Biochemist: What surface does this minibinder cover on its target, autophagy-related protein 8 from Schizosaccharomyces pombe?

The target is: MRSQFKDDFSFEKRKTESQRIREKYPDRIPVICEKVDKSDIAAIDKKKYLVPSDLTVGQFVYVIRKRIKLSPEKAIFIFIDEILPPTAALMSTIYEEHKSEDGFLYITYSGENTFG

The starting binder is: MTTYEKIKAAKTLEEALEATMGPFESKEEIRAALKYLLEKYGPEHKDEIIEAGLLAAVGLVDDEEAMKLVLNAEQLALFRRMEERYERAVRRQ

Backbone model:
Amino acid sequence: MRSQFKDDFSFEKRKTESQRIREKYPDRIPVICEKVDKSDIAAIDKKKYLVPSDLTVGQFVYVIRKRIKLSPEKAIFIFIDEILPPTAALMSTIYEEHKSEDGFLYITYSGENTFG
Amino acid sequence: MTTYEKIKAAKTLEEALEATMGPFESKEEIRAALKYLLEKYGPEHKDEIIEAGLLAAVGLVDDEEAMKLVLNAEQLALFRRMEERYERAVRRQ
């Protein structure tokens, strides 16, 4: 999955930014959240999130739903390394296991759970 | 100077939202800050303010209490239905 954020900013700029965030806000996790290209779900207008270590995946999904103004009957799913994480997982645990070399955690979202 | 006092001293919404990343001393302080921000900058910024409140509450109280602090009963029911639907996909994976 191609990341628009990685296309827009060099590795050096991304690494510098993640380091700055971690230094200034050590209790926050830098996350990039982008739409899966093929999904017809609304594109998010904000890609970069600074989330607390104790935030669960379910809470993060709720934040994304609200940001894209998704109607209640529509489903949304997030993916990390093409895996659908459970709602109870902590963002801090996922970050330590899945963060990119640039220091950001990359998450994609889709209206489809197509992995079944 | 408390985080709430910093929020009130902010000159812009952007500055106020940045201040919400600071430490809150109690859930009562979070609720006061949310009420203030909603009264001053809502309704057109409601979703951003609620987002900031949820993120602040998670650091201070447990997950269930954090959700109840910032969401009403209808929003909580929606959150729970969302989680149930999501979890069915996780189990199928």

Structural biologist: A largely hydrophobic one, edged with positive charges. Binder helix 4 lies over target Pro52, Leu55 and Val63, helix 6 runs from target Tyr62 toward Phe77 and Leu84, and helix 2 meets target Tyr25. All structures and binding outcomes here are computed, not measured.

Biochemist: Each round changes the template, our best design so far. First comes Glu83Ile in helix 6, where the glutamate touches target Thr87. What is the expected effect?

Structural biologist: Essentially none. Isoleucine keeps that contact and adds target Gly58, so the charge seems dispensable.

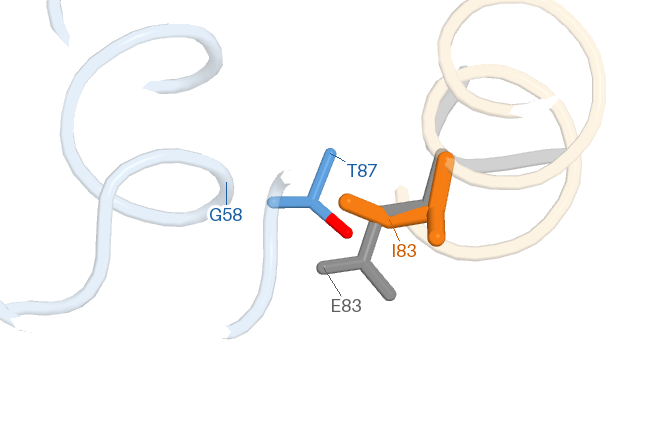
Glu83Ile beside target Gly58 and Thr87, with the old side chain gray, the new one orange and target residues blue. Here and below, any dashes link polar atoms that lie close in one sampled model; a bond that most other predictions lack is treated as absent in the text.

Biochemist: Glu51 in helix 4 pairs with target Lys46 and Arg67. In helix 6, Gln75 grazes target Tyr62, and Met82 contacts target Gly58, Val61, Tyr62 and Arg65. Do Glu51Asp, Gln75Glu and Met82Glu improve binding?

Structural biologist: No, the prediction is roughly neutral. The shorter Asp51 loses its salt bridges, while Glu82 packs less but pairs with target Arg65, perhaps compensating.

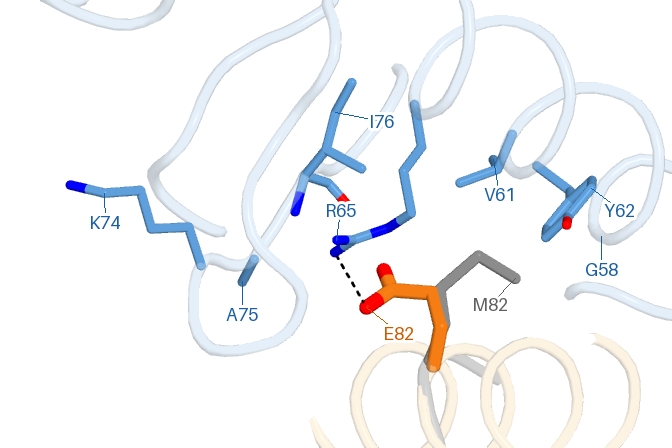
Met82Glu among target Gly58, Val61, Tyr62 and Arg65.

Biochemist: Val58 in helix 4 rests on target Pro52, Asp54 and Leu55, Asp63 in helix 5 skims target Gln59, and Tyr86 in helix 6 nestles against target Val61, Phe77 and Leu84. Do Val58Glu, Asp63Tyr and Tyr86Phe hurt?

Structural biologist: Yes, predicted binding suffers greatly. No reliable bound arrangement emerges, so repulsion between Glu58 and target Asp54 is only a guess.

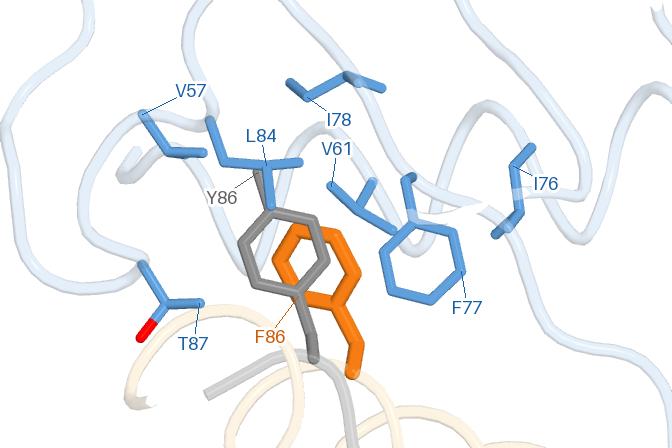
Tyr86Phe with target Val61, Phe77 and Leu84.

Biochemist: Met21 in helix 2 lies against target Tyr25, Arg28 and Leu50. In helix 6, Glu87 hydrogen-bonds to target Thr87, and Arg92 brushes target Asn113. Any benefit from Met21Glu, Glu87Asp and Arg92Lys?

Structural biologist: None, they're a predicted liability. Asp87 keeps its bonds and Lys92 makes no lasting contact. Glu21 retains only target Leu50, making lost packing a plausible cause.

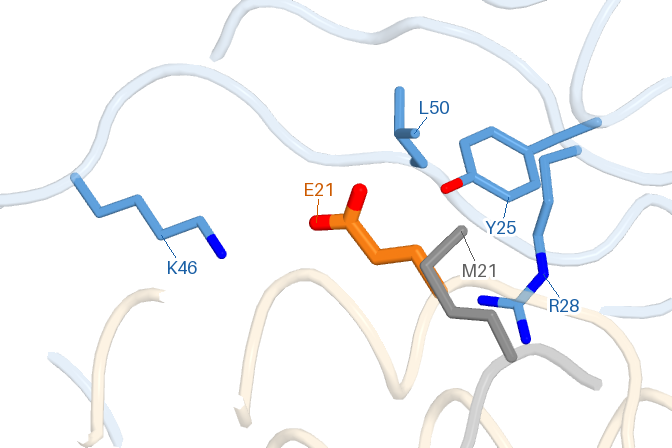
Met21Glu near target Tyr25, Arg28 and Leu50.

Biochemist: Phe79 in helix 6 sits on target Gly58, Gln59 and Tyr62. What should I expect from Phe79Tyr, with Asp63Gly and Glu87Asp beside target Gln59 and Thr87?

Structural biologist: Greatly enhanced predicted binding, so this becomes the template. Tyr79 hydrogen-bonds to target Gln59's backbone, Gly63's backbone bonds to the same residue, and Asp87 holds its contacts. Those new bonds may explain it, though no change is isolated.

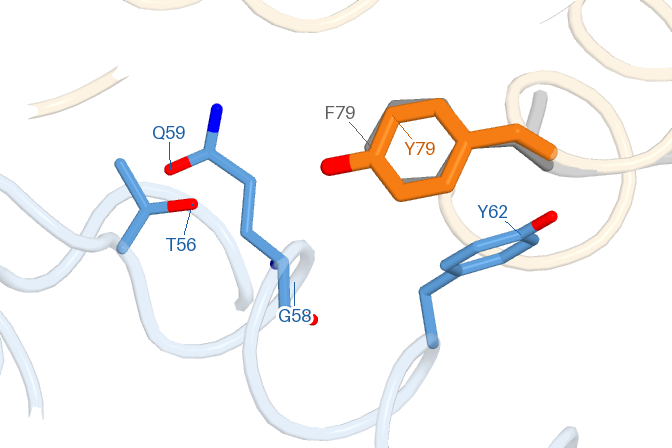
Phe79Tyr against target Gly58, Gln59 and Tyr62.

Biochemist: Leu71, in a binder loop, touches target Tyr62. Does Leu71Met improve binding?

Structural biologist: Yes, in the prediction, and it joins the template. Methionine touches the same ring, where its flexible, sulfur-bearing chain may fit better.

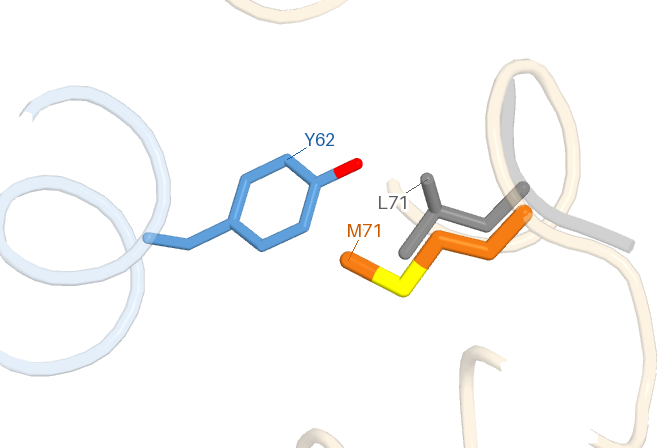
Leu71Met beside target Tyr62.

Biochemist: Gly59 in helix 4 grazes target Pro52, Glu84 in helix 6 has no steady partner, and Tyr86 hydrogen-bonds to the target backbone at Ile78 and Pro85. Do Gly59Ser, Glu84Asp and Tyr86Phe hurt?

Structural biologist: Yes, modelled binding suffers. Ser59 and Asp84 make little or no contact. Phe86 still packs but lacks the hydroxyl for those bonds, the likeliest cause.

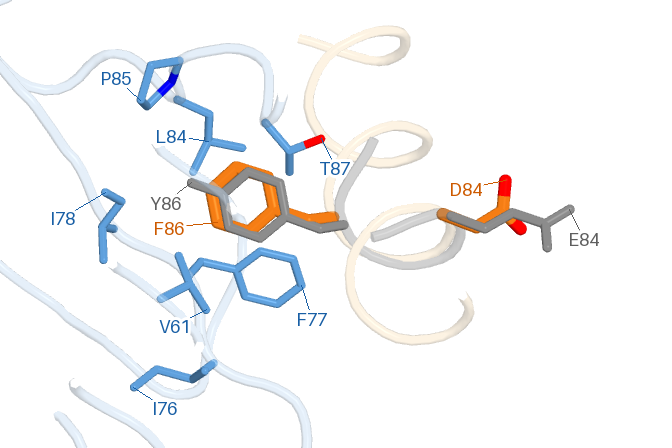
Tyr86Phe and Glu84Asp, with target Phe77, Ile78 and Pro85.

Biochemist: Glu48 in helix 4 skims target Arg67, Tyr79 bonds to target Gln59, and Val90 in helix 6 covers target Leu84 and Pro86. Any benefit from Glu48Trp, Tyr79His and Val90Ile?

Structural biologist: No predicted benefit, no harm. Trp48 leans on target Arg67 and Ile90 adds target Phe77, possibly offsetting His79, which keeps only target Tyr62.

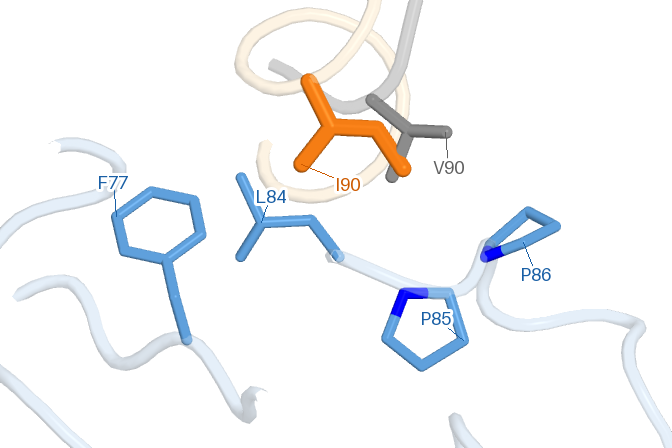
Val90Ile with target Phe77, Leu84 and Pro86.

Biochemist: Back to Met21, against target Tyr25, Arg28 and Leu50. What is the expected effect of Met21Ser?

Structural biologist: Binding is expected to stay about level. Serine keeps those neighbours and hydrogen-bonds to the arginine, so bulk seems unnecessary.

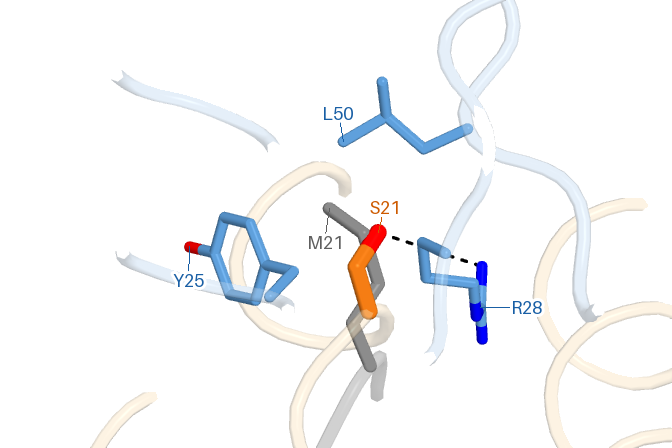
Met21Ser among target Tyr25, Arg28 and Leu50.

Biochemist: Ala89 in helix 6 meets target Phe77 and Asn113. Does Ala89Arg improve binding, together with Val58Ile over target Pro52 and Val90Ala over target Leu84 and Pro86?

Structural biologist: No, predicted binding worsens. Ile58 keeps its contacts, Arg89 adds a backbone hydrogen bond to target Asn113, and Ala90 loses target Pro86. Crowding at 89 or thinner packing at 90 could be responsible.

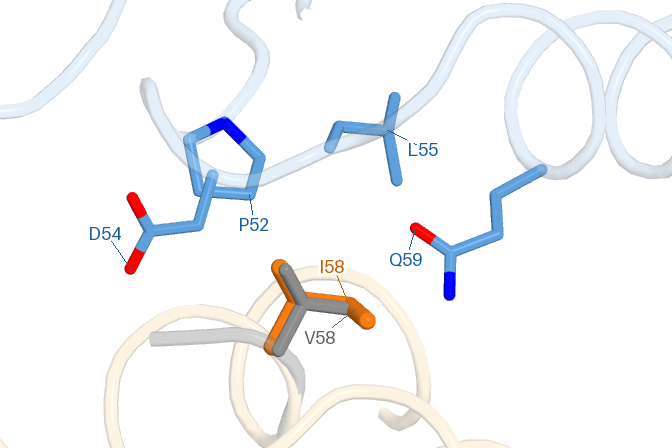
Val58Ile beside target Pro52, Asp54 and Leu55.

Biochemist: Arg85 in helix 6 hydrogen-bonds to the target backbone from Pro72 to Lys74, close to target Arg65. Does Arg85Met hurt?

Structural biologist: No, it's computed as essentially neutral. Methionine finds no stable contact, but relief of repulsion between the arginines may balance the lost bonds.

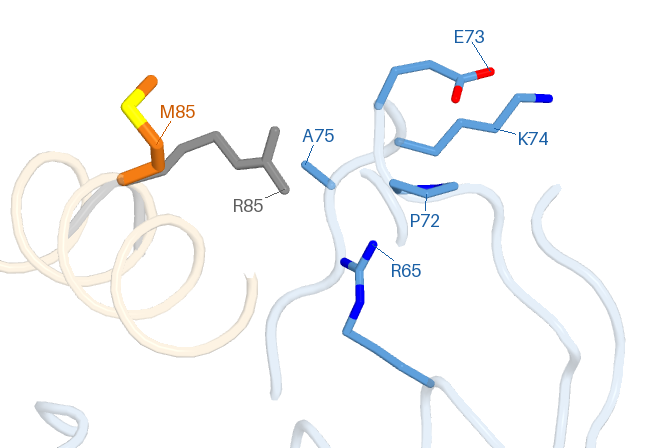
Arg85Met with target Arg65, Pro72, Glu73 and Lys74.

Biochemist: In helix 4, binder Lys46 has no steady partner, and binder Leu55 touches target Pro52 and Leu55. Any benefit from Lys46Glu and Leu55Phe, plus Met71Leu against target Tyr62?

Structural biologist: Neither benefit nor harm is predicted. Phe55 adds target Leu50, Val51 and Val63, Glu46 stays unengaged, and Leu71 still touches the tyrosine. Broader packing may offset giving up methionine.

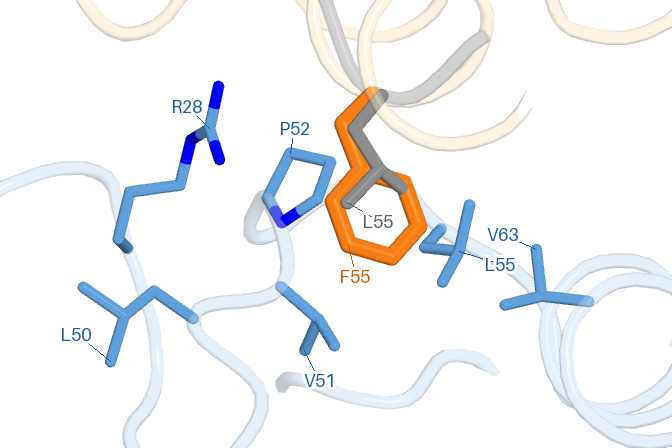
Leu55Phe among target Leu50, Val51, Pro52, Leu55 and Val63.

Biochemist: What should I expect from Lys46Glu and Leu55Phe with Leu78Glu instead? Leu78, in helix 6, has no persistent contact in this template.

Structural biologist: Slightly enhanced binding is expected, making this the template. Glu78 touches target Tyr62 and pairs with target Lys66, while Phe55 adds target Arg28 and Val51. The salt bridge may help, but keeping Met71 also distinguishes this from the previous round.

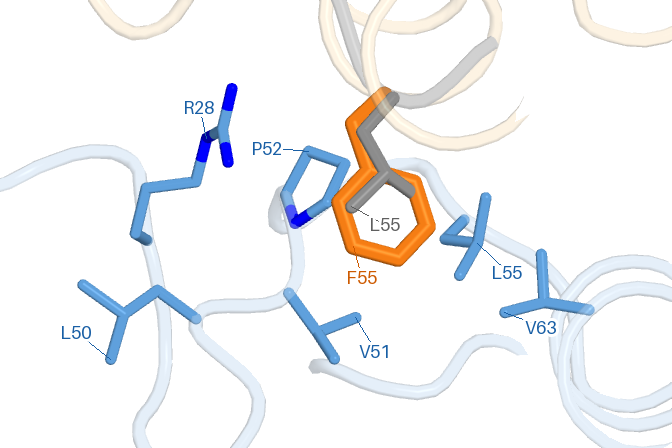
Leu55Phe with target Arg28, Val51, Pro52 and Leu55.

Biochemist: Thr20 in helix 2 brushes target Arg28, Met21 still covers target Tyr25, Arg28 and Leu50, and Glu83 touches target Thr87. Do Thr20Tyr, Met21Glu and Glu83Val improve binding?

Structural biologist: No, modelled binding gets worse. Val83 keeps its contact, Tyr20 finds no steady partner, and Glu21 hardly reaches its neighbours. Glutamate again seems poorly suited to that partly hydrophobic patch.

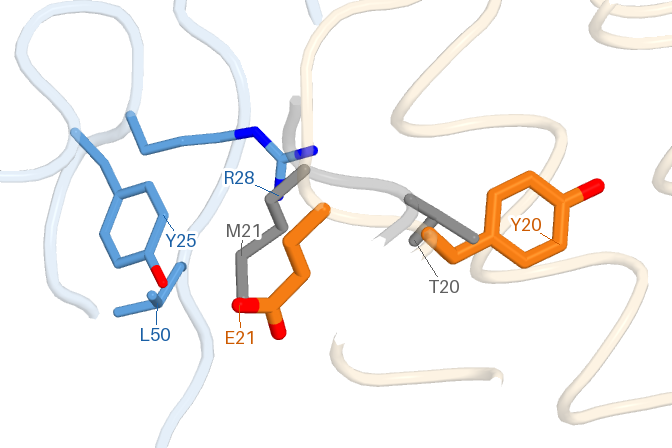
Met21Glu and Thr20Tyr near target Tyr25, Arg28 and Leu50.

Biochemist: Glu51 pairs with target Lys46 and Arg67, while Gly63 and Met67 in helix 5 engage target Gln59. Do Glu51Met, Gly63Tyr and Met67Gln hurt?

Structural biologist: No, the prediction is essentially neutral. Met51 loses the salt bridges but stays on target Tyr49 and Val63. Tyr63 rests on target Thr56 and Gln59, and Gln67 hydrogen-bonds to the latter, perhaps compensating.

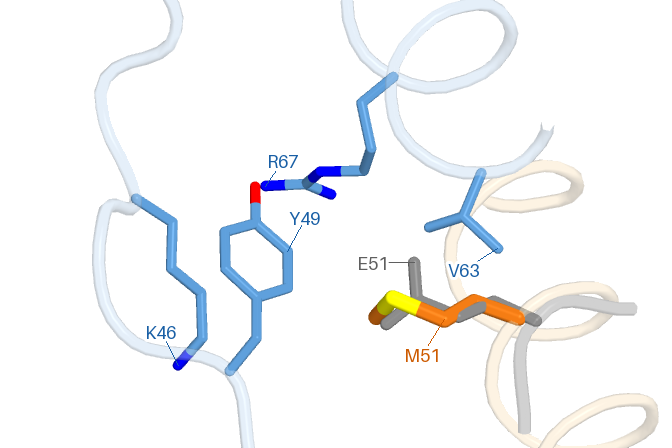
Glu51Met among target Lys46, Tyr49, Val63 and Arg67.

Biochemist: Any benefit from Ala89Leu alone, where alanine meets target Phe77 and Asn113?

Structural biologist: None, it's a predicted liability. Leucine trades target Asn113 for Phe115, and distant salt bridges from binder Glu18, Asp47 and Glu51 disappear. The extra bulk may shift the whole binder.

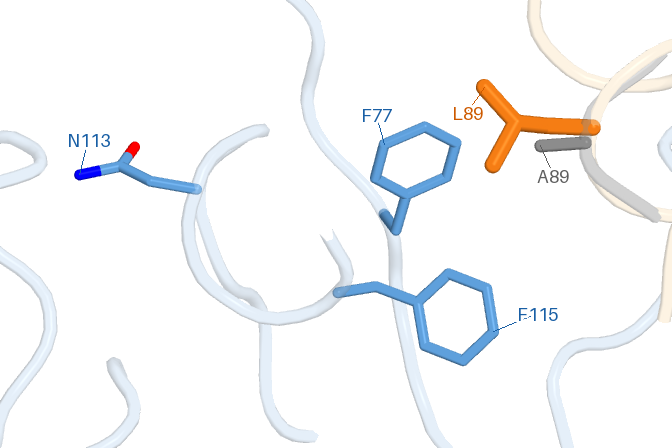
Ala89Leu beside target Phe77, Asn113 and Phe115.

Biochemist: Which design comes out best overall?

Structural biologist: The template carrying Lys46Glu, Leu55Phe, Asp63Gly, Leu71Met, Leu78Glu, Phe79Tyr and Glu87Asp. It is predicted to bind far better than the start, with a confidently modelled interface.

Its sequence is: MTTYEKIKAAKTLEEALEATMGPFESKEEIRAALKYLLEKYGPEHEDEIIEAGLFAAVGLVDGEEAMKLVMNAEQLAEYRRMEERYDRAVRRQ

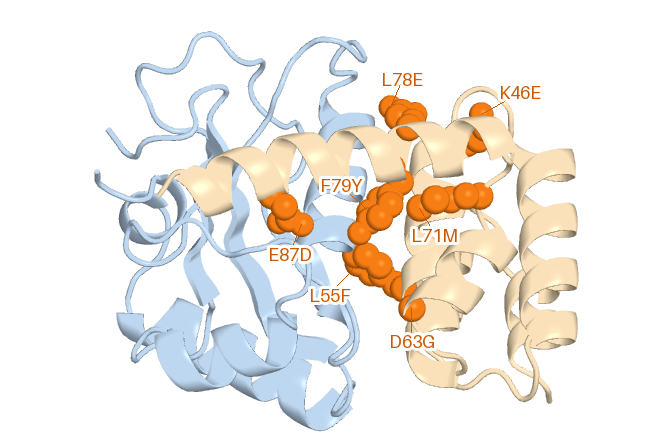
The final complex, with the target pale blue, the binder pale orange and side chains that differ from the start as orange spheres.

Biochemist: So what does this target want from a binder?

Structural biologist: The predictions favor hydrophobic side chains at binder positions 55 and 58 over target Pro52 and Leu55, and methionine over leucine at 71 against target Tyr62. Along helix 6, they favor Tyr86, which both packs and bonds to the target backbone, then a small Ala89 and a branched hydrophobic residue at 90. Gly63 and Tyr79 around target Gln59, and Glu78 facing target Lys66, look useful, though each arrives with other changes. Binder positions 83 and 85 are tolerant, and Glu51's salt bridges appear replaceable.

The predictions argue against bulk at 89 and, from combined changes only, against glutamate at 21 or 58 and removing Tyr86's hydroxyl.